# Mutating an antibody Fv against bacterial acylphosphatase

Target, bacterial acylphosphatase: MDDSQERQQWAQVHVRVDGRVQGVGFRWFTRERALTLGLTGYVRNLPDGAVETVAEGPTAALDEFVSHVHHGPPMSRVLSCQASTPVPPTGEYDDFDIRH

Starting Fv, numbered sequentially along each chain: VH: DVQLQESGPSLVKPSQTLSLTCSVTGDSISRNLWSWIRKFPGNRLEYMGYVIGLGTTYYNPSLKSRISITRDTSKNQYYLDLNSVTTEDTATYYCANLPRNYWGQGTLVTVSA VL: DIVLTQSPATLSVTPGNSVSLSCRASQSVGYVLHWYQQKSHESPRLLIKAASTRESGIPSRFSGSGSGTDFTLSINSVETEDFGMYFCQQRYSFPSTFGGGTKLEIK

Predicted starting complex, target first:
């Protein structure tokens, strides 16, 4: 397989973001980035103050997505961004939702 | 409330470029994933490629030298160009958003001399 | 590309009987296998997503099972409206690919 085929492979990543990330528009920011990149999945606030997001799509788009989430929206302060090793997609998501 | 509709010529001569338009209403093509799929006589389906909201395109390697997918966000339309067609390109062409399960009605394009 | 082989190519059934349609992948696709119905002059209709999840509005007589390389679509008590073509699709690896289809016809 050539490099273009490999970059078009589909995957899933799971991301946890810690810091001042709740109440700063982070979930809306994440959803908008995901939709622009053609990704499916979800984003939600965790009880411990972190943000969790799961995204599925082309590996190249996922790399870009994780980079955007790491930077966060202007009013956020990301102290850590933990992204899983990409795993095979599940095919279960048809949109990118904000979950509560 | 999202609708996709294909338009374009129904007859194309060999060696010419097959050009189709997908008109999208009810959602913006600046978001999500927008595909072209075709169904040959004999019921074989082929995923041709797609464009995402940012404009990045992904093509089936079997078509990579001949296929181009473009868009006009001001018209909320995306397009298929398939170059150097032969009679083997005769098919019903669909535009689709597969994760959201949106399909156009399909348009038959016949390649004949 | 991942090849999906559907069998049988044609399945004749009397309404009221139950059937199973097979889709076999050339390599594992995990659970990322979808089933469609297509009637003449219509667009494909999604029945089952991710091997076993029935799409909203699809009758409960349709069910899917399997993972990896072997997948089955089951239709319990076939109705006359169920006749047509059935396709499987993998969206595990790009390019996405479809099976050759099974024609379900009245016996």
């Amino acid at each position: 397989m050539d490099d273009s085929q490999e970059r078009q492979q589909w995957a899933q990543v799971h991301v946890r973001v810690d810091g001042r990330v709740q109440g700063v528009g982070f979930r809306w920011f994440t959803r908008e980035r995901a939709l622009t990149l053609g990704l499916t999945g979800y984003v939600r606030n965790l009880p411990d103050g972190a943000v969790e997001t799961v995204a599925e799509g082309p590996t190249a788009a996922l790399d870009e997505f994780v980079s955007h989430v790491h930077h966060g929206p202007p009013m956020s302060r990301v102290l850590s961004c933990q992204a899983s090793t990409p795993v095979p997609p599940t095919g279960e998501y048809d949109d990118f939702d904000i979950r509560h | 409330d999202v609708q996709l509709q294909e338009s374009g010529p129904s007859l194309v001569k060999p060696s010419q470029t097959l050009s189709l338009t997908c008109s999208v209403t009810g959602d913006s093509i600046s978001r999500n994933l927008w595909s072209w799929i075709r169904k040959f006589p004999g019921n074989r389906l082929e995923y041709m490629g797609y464009v995402i909201g940012l404009g990045t395109t992904y093509y089936n390697p079997s078509l990579k030298s001949r296929i181009s997918i473009t868009r006009d966000t001001s018209k909320n339309q995306y397009y298929l160009d398939l170059n150097s067609v032969t009679t083997e390109d005769t098919a019903t062409y669909y535009c689709a958003n597969l994760p959201r399960n949106y399909w156009g009605q399909g348009t038959l394009v016949t390649v004949s001399a | 590309d991942i090849v999906l082989t559907q069998s049988p190519a044609t399945l004749s059934v009397t309404p009221g009987n139950s059937v199973s349609l097979s889709c076999r992948a050339s390599q594992s696709v995990g659970y990322v296998l979808h089933w469609y119905q297509q009637k003449s002059h219509e667009s494909p209709r999604l029945l089952i997503k991710a091997a076993s999840t029935r799409e909203s509005g699809i009758p409960s007589r349709f069910s899917g099972s399997g993972s990896g390389t072997d997948f089955t679509l089951s239709i319990n008590s076939v109705e006359t409206e169920d006749f047509g073509m059935y396709f499987c699709q993998q969206r595990y690896s790009f390019p996405s690919t479809f099976g050759g289809g099974t024609k379900l016809e009245i016996k």

All structures and binding changes here are computed predictions, and none has been checked by experiment.

## Step 1: VH R31T/R100F and VL Y92T

VH Arg31 forms a salt bridge with target Glu32, packs against Leu35 and lies near the target's own Arg31. VH Arg100 pairs with target Asp95, and VL Tyr92 rests on target Pro88 and Pro89. Is this variant a stronger binder?

Prediction: No, it is far weaker. No reliable bound structure emerges. Losing the salt bridges and the ring against the prolines could each contribute.

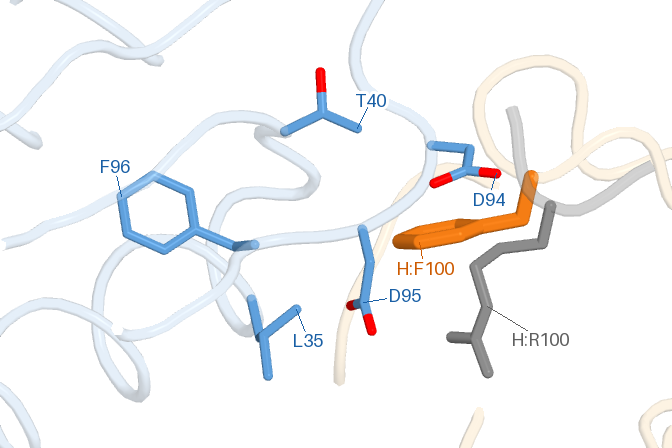
VH R100F near target Leu35, Asp94 and Asp95, with the old side chain gray, the new one orange and target residues blue. These views use one predicted model apiece and draw its polar contacts as dashes; a bond that most other predictions lack is treated as absent in the text.

## Step 2: VH G53L and VL P95R

VH Gly53, in CDR-H2, shares a backbone hydrogen bond with target Thr36. VL Pro95 has no lasting target contact. Do these mutations improve the fit?

Prediction: No, binding worsens greatly. The model cannot place the Fv with confidence. Glycine and proline often set a loop's shape, so either replacement may distort one.

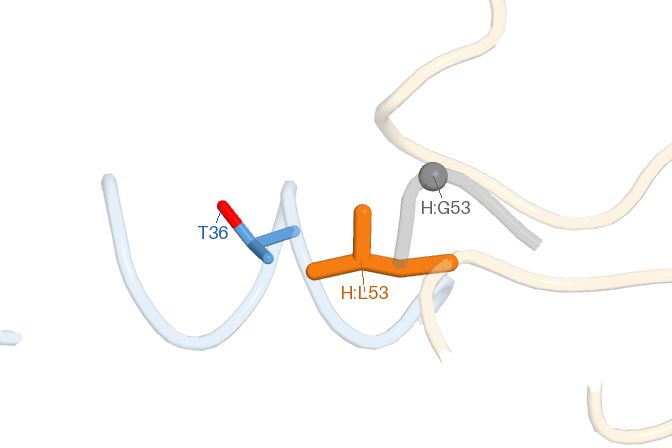
VH G53L beside target Thr36.

## Step 3: VH N101S and VL F94L

VH Asn101 makes no steady target contact. VL Phe94, in CDR-L3, lies against target Gln8 and Trp10, and its backbone hydrogen-bonds to Gln9. Does this variant bind more strongly?

Prediction: Yes, it appears to, and it becomes the baseline. Leu94 keeps those contacts and also packs against Gln9, while Ser101 stays clear of the target. VH Leu33 now meets target Trp10 and Pro58, although VH Tyr50 loses Trp10 and VH Gly53 loses its hydrogen bond. The smaller leucine may allow better packing around the tryptophan.

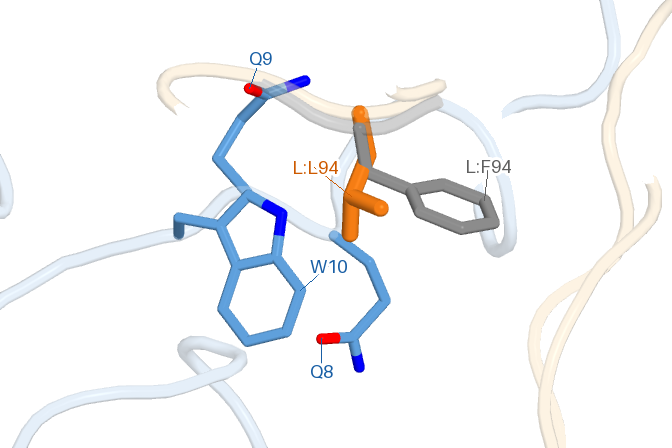
VL F94L with target Gln8, Gln9 and Trp10.

## Step 4: VH N32G/T56S and VL E55M

VH Asn32 hydrogen-bonds to target Leu35, backbone to backbone. VH Thr56 has no regular target contact, and VL Glu55 sits near the like-charged target Asp94. Is this a gain or a loss for binding?

Prediction: A gain, and all three mutations join the baseline. Gly32 keeps the backbone bond, Ser56 remains uninvolved and Met55 grazes Asp94. VL Lys49 adds a hydrogen bond to the backbone of target Glu92. Relief of charge repulsion is a plausible, though unisolated, cause.

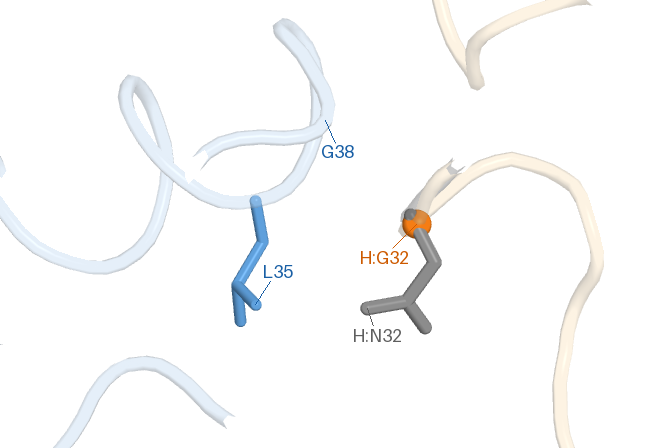
VH N32G near target Leu35 and Gly38.

## Step 5: VH G32S/L33I

In CDR-H1, Gly32 bonds to the backbone of target Leu35, and Leu33 covers target Trp10 and Pro58. Which way does affinity move?

Prediction: Downward. Ser32 retains the bond, but Ile33 loses Pro58, and VH Arg100 packs less against target Asp95. Isoleucine, branching nearer the backbone, may fill this space less well.

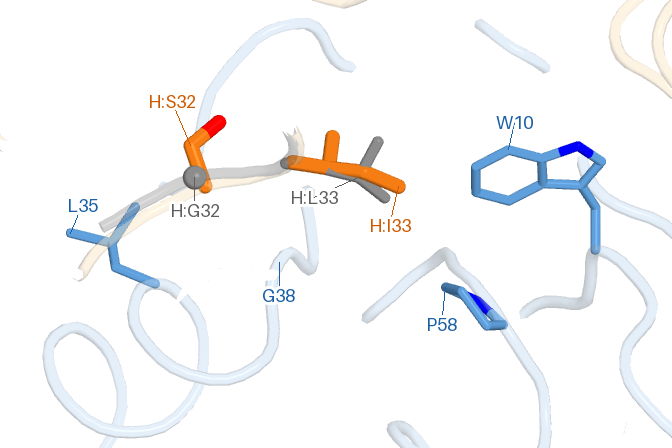
VH G32S/L33I with target Trp10, Leu35, Gly38 and Pro58.

## Step 6: VH Y50R/Y58H

VH Tyr50 leans on target Pro58, while VH Tyr58 brushes target Gln8. What is the impact on binding strength?

Prediction: It falls sharply. With no dependable complex to inspect, one can only suspect that charged or more polar side chains substitute poorly for these rings.

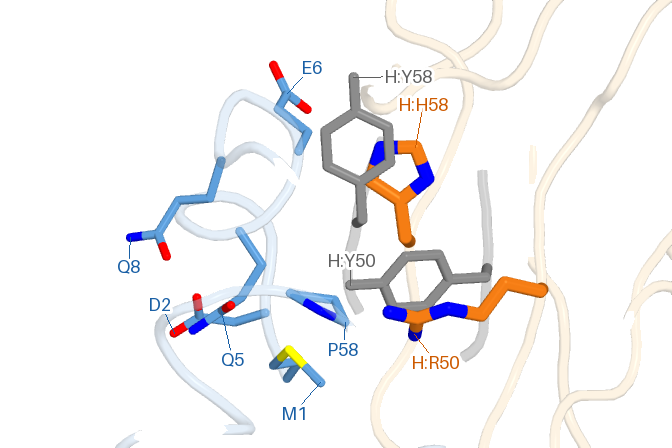
VH Y50R/Y58H near target Gln5, Gln8 and Pro58.

## Step 7: VL A50L/Y92F

VL Ala50 skims the target loop from Thr90 to Glu92, and VL Tyr92 packs against target Pro88 and Pro89. Is this variant a stronger binder?

Prediction: No, it is much weaker. Phe92 keeps the prolines, and Leu50 presses on target Gly91 and Glu92. However, VL Val32 loses Pro89, and VL Lys49 loses its bond to Glu92. The bulkier leucine may nudge the loop away.

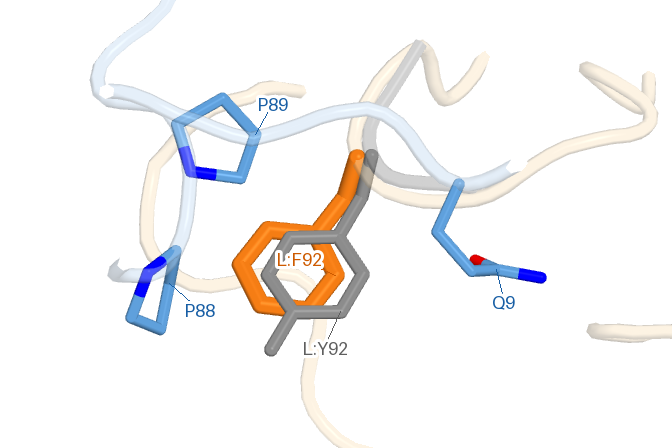
VL Y92F with target Gln9, Pro88 and Pro89.

## Step 8: VL V32G/R91Y

VL Val32, in CDR-L1, sits against target Pro89, Thr90 and Gly91. VL Arg91 lightly touches target Trp10 and Pro89. Does complementarity improve?

Prediction: No, binding is much worse. Tyr91 packs against Trp10, but Gly32 loses hold of the loop and VH Pro99 leaves target Asp94. Removing the valine probably leaves a gap.

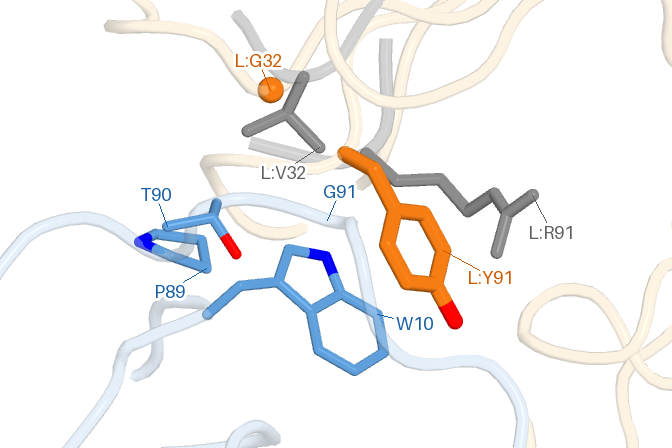
VL V32G/R91Y with target Trp10, Pro89, Thr90 and Gly91.

## Step 9: VH P99V and VL R91S

VH Pro99, in CDR-H3, contacts target Thr40 and Asp94. VL Arg91 grazes target Trp10 and Pro89. Does this variant bind more strongly?

Prediction: No, it appears far weaker. Ser91 makes similarly faint contacts, and Val99 loses Thr40. VH Arg100 trades its salt bridge with target Asp95 for a hydrogen bond to the Asp94 backbone, perhaps a poor exchange.

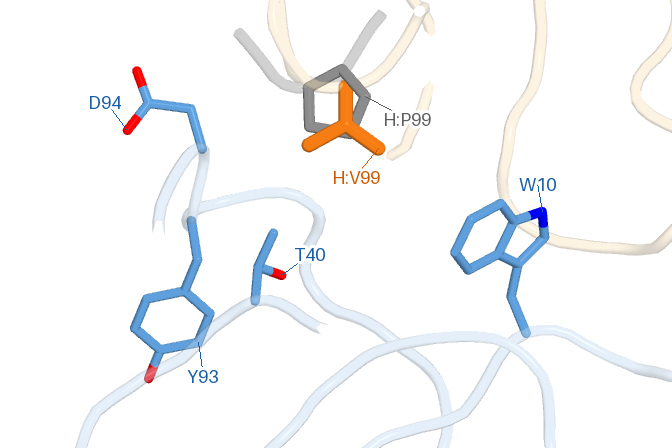
VH P99V near target Thr40, Tyr93 and Asp94.

## Step 10: VL V32Y/R91Y

VL Val32 lies along target Pro89 to Gly91, with VL Arg91 just reaching target Trp10 and Pro89. Would tyrosines here be a gain or a loss?

Prediction: A large loss. Both rings meet Trp10, and Tyr32 keeps the loop contacts, but CDR-H3 loses packing against target Asp94 and Asp95. The added bulk may unsettle that neighboring loop.

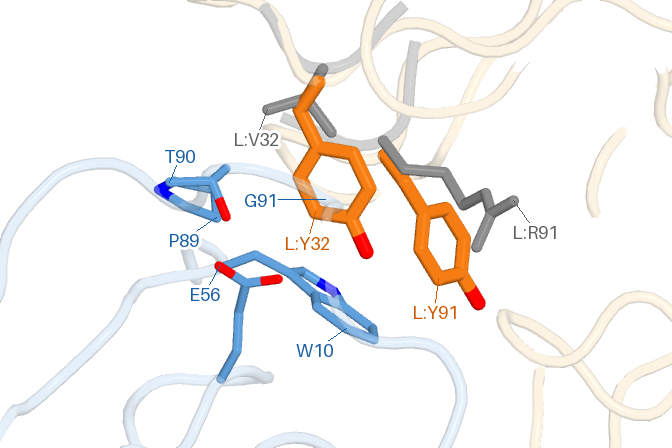
VL V32Y/R91Y with target Trp10, Glu56 and Pro89 to Gly91.

## Step 11: VH Y58W and VL R91Y/L94V

VH Tyr58 skims target Gln8, VL Arg91 skims target Trp10 and Pro89, and VL Leu94 packs against Gln8 and Trp10. Where does affinity go?

Prediction: Steeply downward. Trp58 packs against Gln8, Tyr91 against Trp10, and Val94 against Gln8 through Trp10, while VH Arg100 loses packing on target Asp95. These contacts hardly explain such a drop, but the recurring replacement of Arg91 is a suspect.

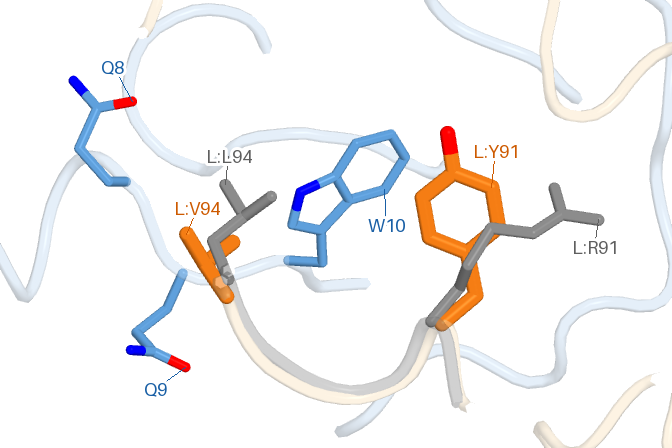
VL R91Y/L94V with target Gln8, Gln9 and Trp10.

## Step 12: VH S30P/L54G

VH Ser30 brushes target Thr36. VH Leu54 bonds to the Thr36 backbone and covers Thr36 and Leu37 on a target helix. How is binding strength affected?

Prediction: It decreases. Pro30 only grazes target Leu35 and Thr36, and Gly54 gives up both the bond and the packing. The helix surface probably needs that side-chain cover.

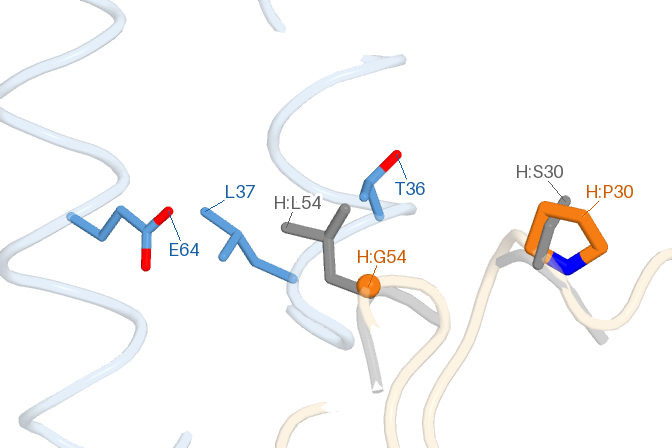
VH S30P/L54G near target Thr36, Leu37 and Glu64.

## Step 13: VH I52N/P99N

VH Ile52 packs against target Leu37 and Gly38, and VH Pro99 against target Thr40 and Asp94. Is this variant a stronger binder?

Prediction: Yes, it is stronger, and it becomes the baseline. Asn52 still packs against Leu37 and now hydrogen-bonds to its backbone. Asn99 retains only Thr40. VH Gly53 takes over the Thr36 bond from Leu54, VH Leu33 reaches Gly38, and VH Thr57 bonds to target Gln5. The Asn52 amide may suit the exposed backbone at the helix end, though Asn99 could also contribute.

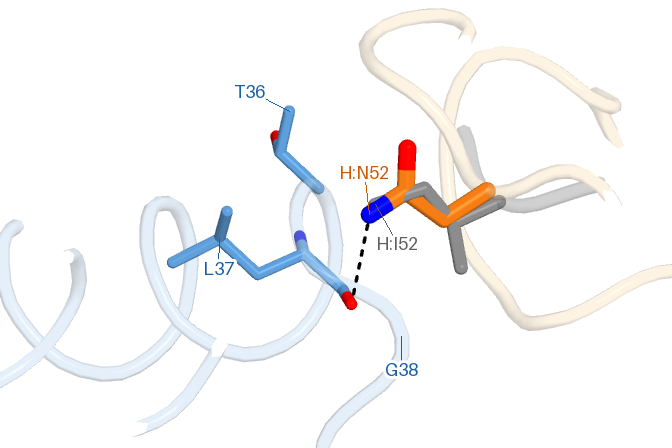
VH I52N with target Thr36, Leu37 and Gly38.

## Step 14: VH L54E and VL R91Y/Y92L

VH Leu54 covers target Thr36 and Leu37. VL Arg91 grazes target Trp10 and Pro89, and VL Tyr92 rests on target Pro88 and Pro89. Does the fit improve?

Prediction: No, binding worsens markedly. Glu54 gains a salt bridge with target Arg33 but approaches the like-charged Glu64. Tyr91 meets Trp10, and Leu92 bonds to the Trp10 backbone but loses Pro88. The Fv shifts, giving up contacts with target Gln5, Gly38 and Thr90, which likely outweighs the additions.

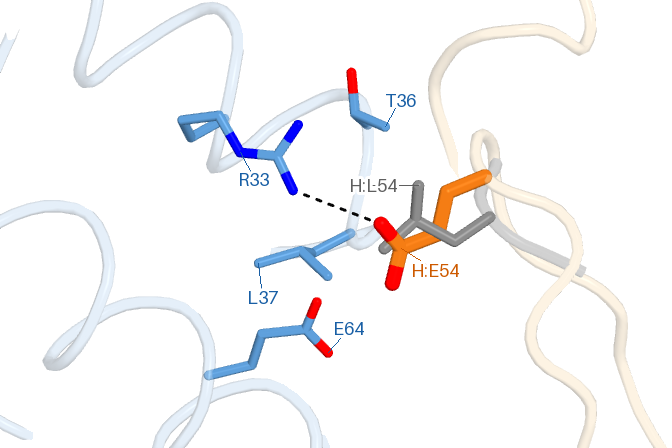
VH L54E with target Arg33, Thr36, Leu37 and Glu64.

## Step 15: VH N52E/G53S and VL V32P

VH Asn52 and Gly53 bond to the backbones of target Leu37 and Thr36, respectively. VL Val32 spans target Pro89 to Gly91. Does this variant bind more strongly?

Prediction: No, it appears much weaker. Ser53 still bonds to Thr36, but Glu52 and VH Leu54 lose Leu37, and Pro32 misses Gly91. Glutamate cannot donate a side-chain hydrogen bond as asparagine does, which may be part of the cost.

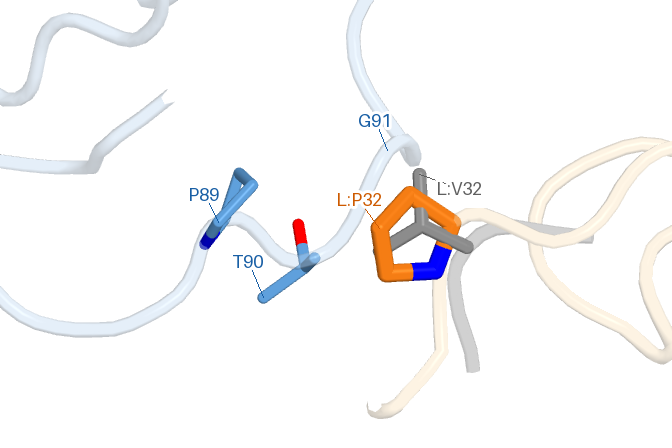
VL V32P with target Pro89, Thr90 and Gly91.

## Step 16: VH N52S/T57Y

VH Asn52 holds target Leu37, and VH Thr57 hydrogen-bonds to target Gln5. Is this a gain or a loss?

Prediction: A loss. Tyr57 packs against Gln5 and bonds to target Asp2, but Ser52 merely brushes target Thr36, and VH Gly53 loses its backbone bond. Serine is probably too short to reach Leu37.

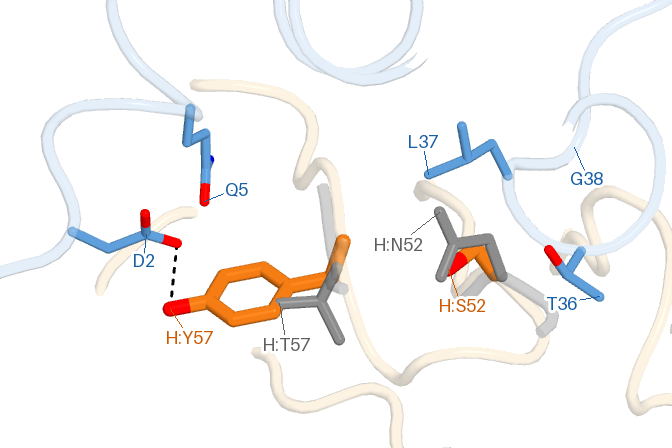
VH N52S/T57Y with target Asp2, Gln5 and Thr36 to Gly38.

## What the target wants

The best design comes from step 13 and carries VH N32G/I52N/T56S/P99N/N101S and VL E55M/F94L. It is predicted to bind far better than the start, with a confidently modelled interface.

Final sequence: VH: DVQLQESGPSLVKPSQTLSLTCSVTGDSISRGLWSWIRKFPGNRLEYMGYVNGLGSTYYNPSLKSRISITRDTSKNQYYLDLNSVTTEDTATYYCANLNRSYWGQGTLVTVSA VL: DIVLTQSPATLSVTPGNSVSLSCRASQSVGYVLHWYQQKSHESPRLLIKAASTRMSGIPSRFSGSGSGTDFTLSINSVETEDFGMYFCQQRYSLPSTFGGGTKLEIK

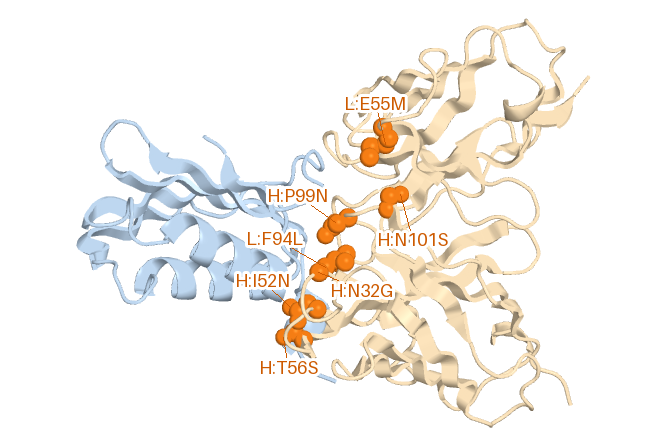
The final complex, with the target pale blue, the Fv pale orange and mutated side chains as orange spheres.

Along target Leu35 to Gly38, the predictions favor backbone hydrogen bonds from glycines at VH 32 and 53, an amide at VH 52 and leucine cover at VH 54. Around target Trp10 and Pro58, they favor leucines at VH 33 and VL 94, with tyrosine at VH 50. VH Thr57 supplies a polar partner for target Gln5.

Target Pro88 to Gly91 appears best served by VL Val32 and Tyr92, with a small residue at VL 50. Target Asp94 and Asp95 pair with positive charges at VL 49 and VH 100, and a neutral VL 55 seems preferable.

The predictions discourage stripping away packing side chains, crowding VL 32 or 50, and replacing VH Gly53 or VL Arg91. Every variant lacking that arginine fares far worse despite its slight contacts. Because mutations always come in groups, each single-position preference remains an inference.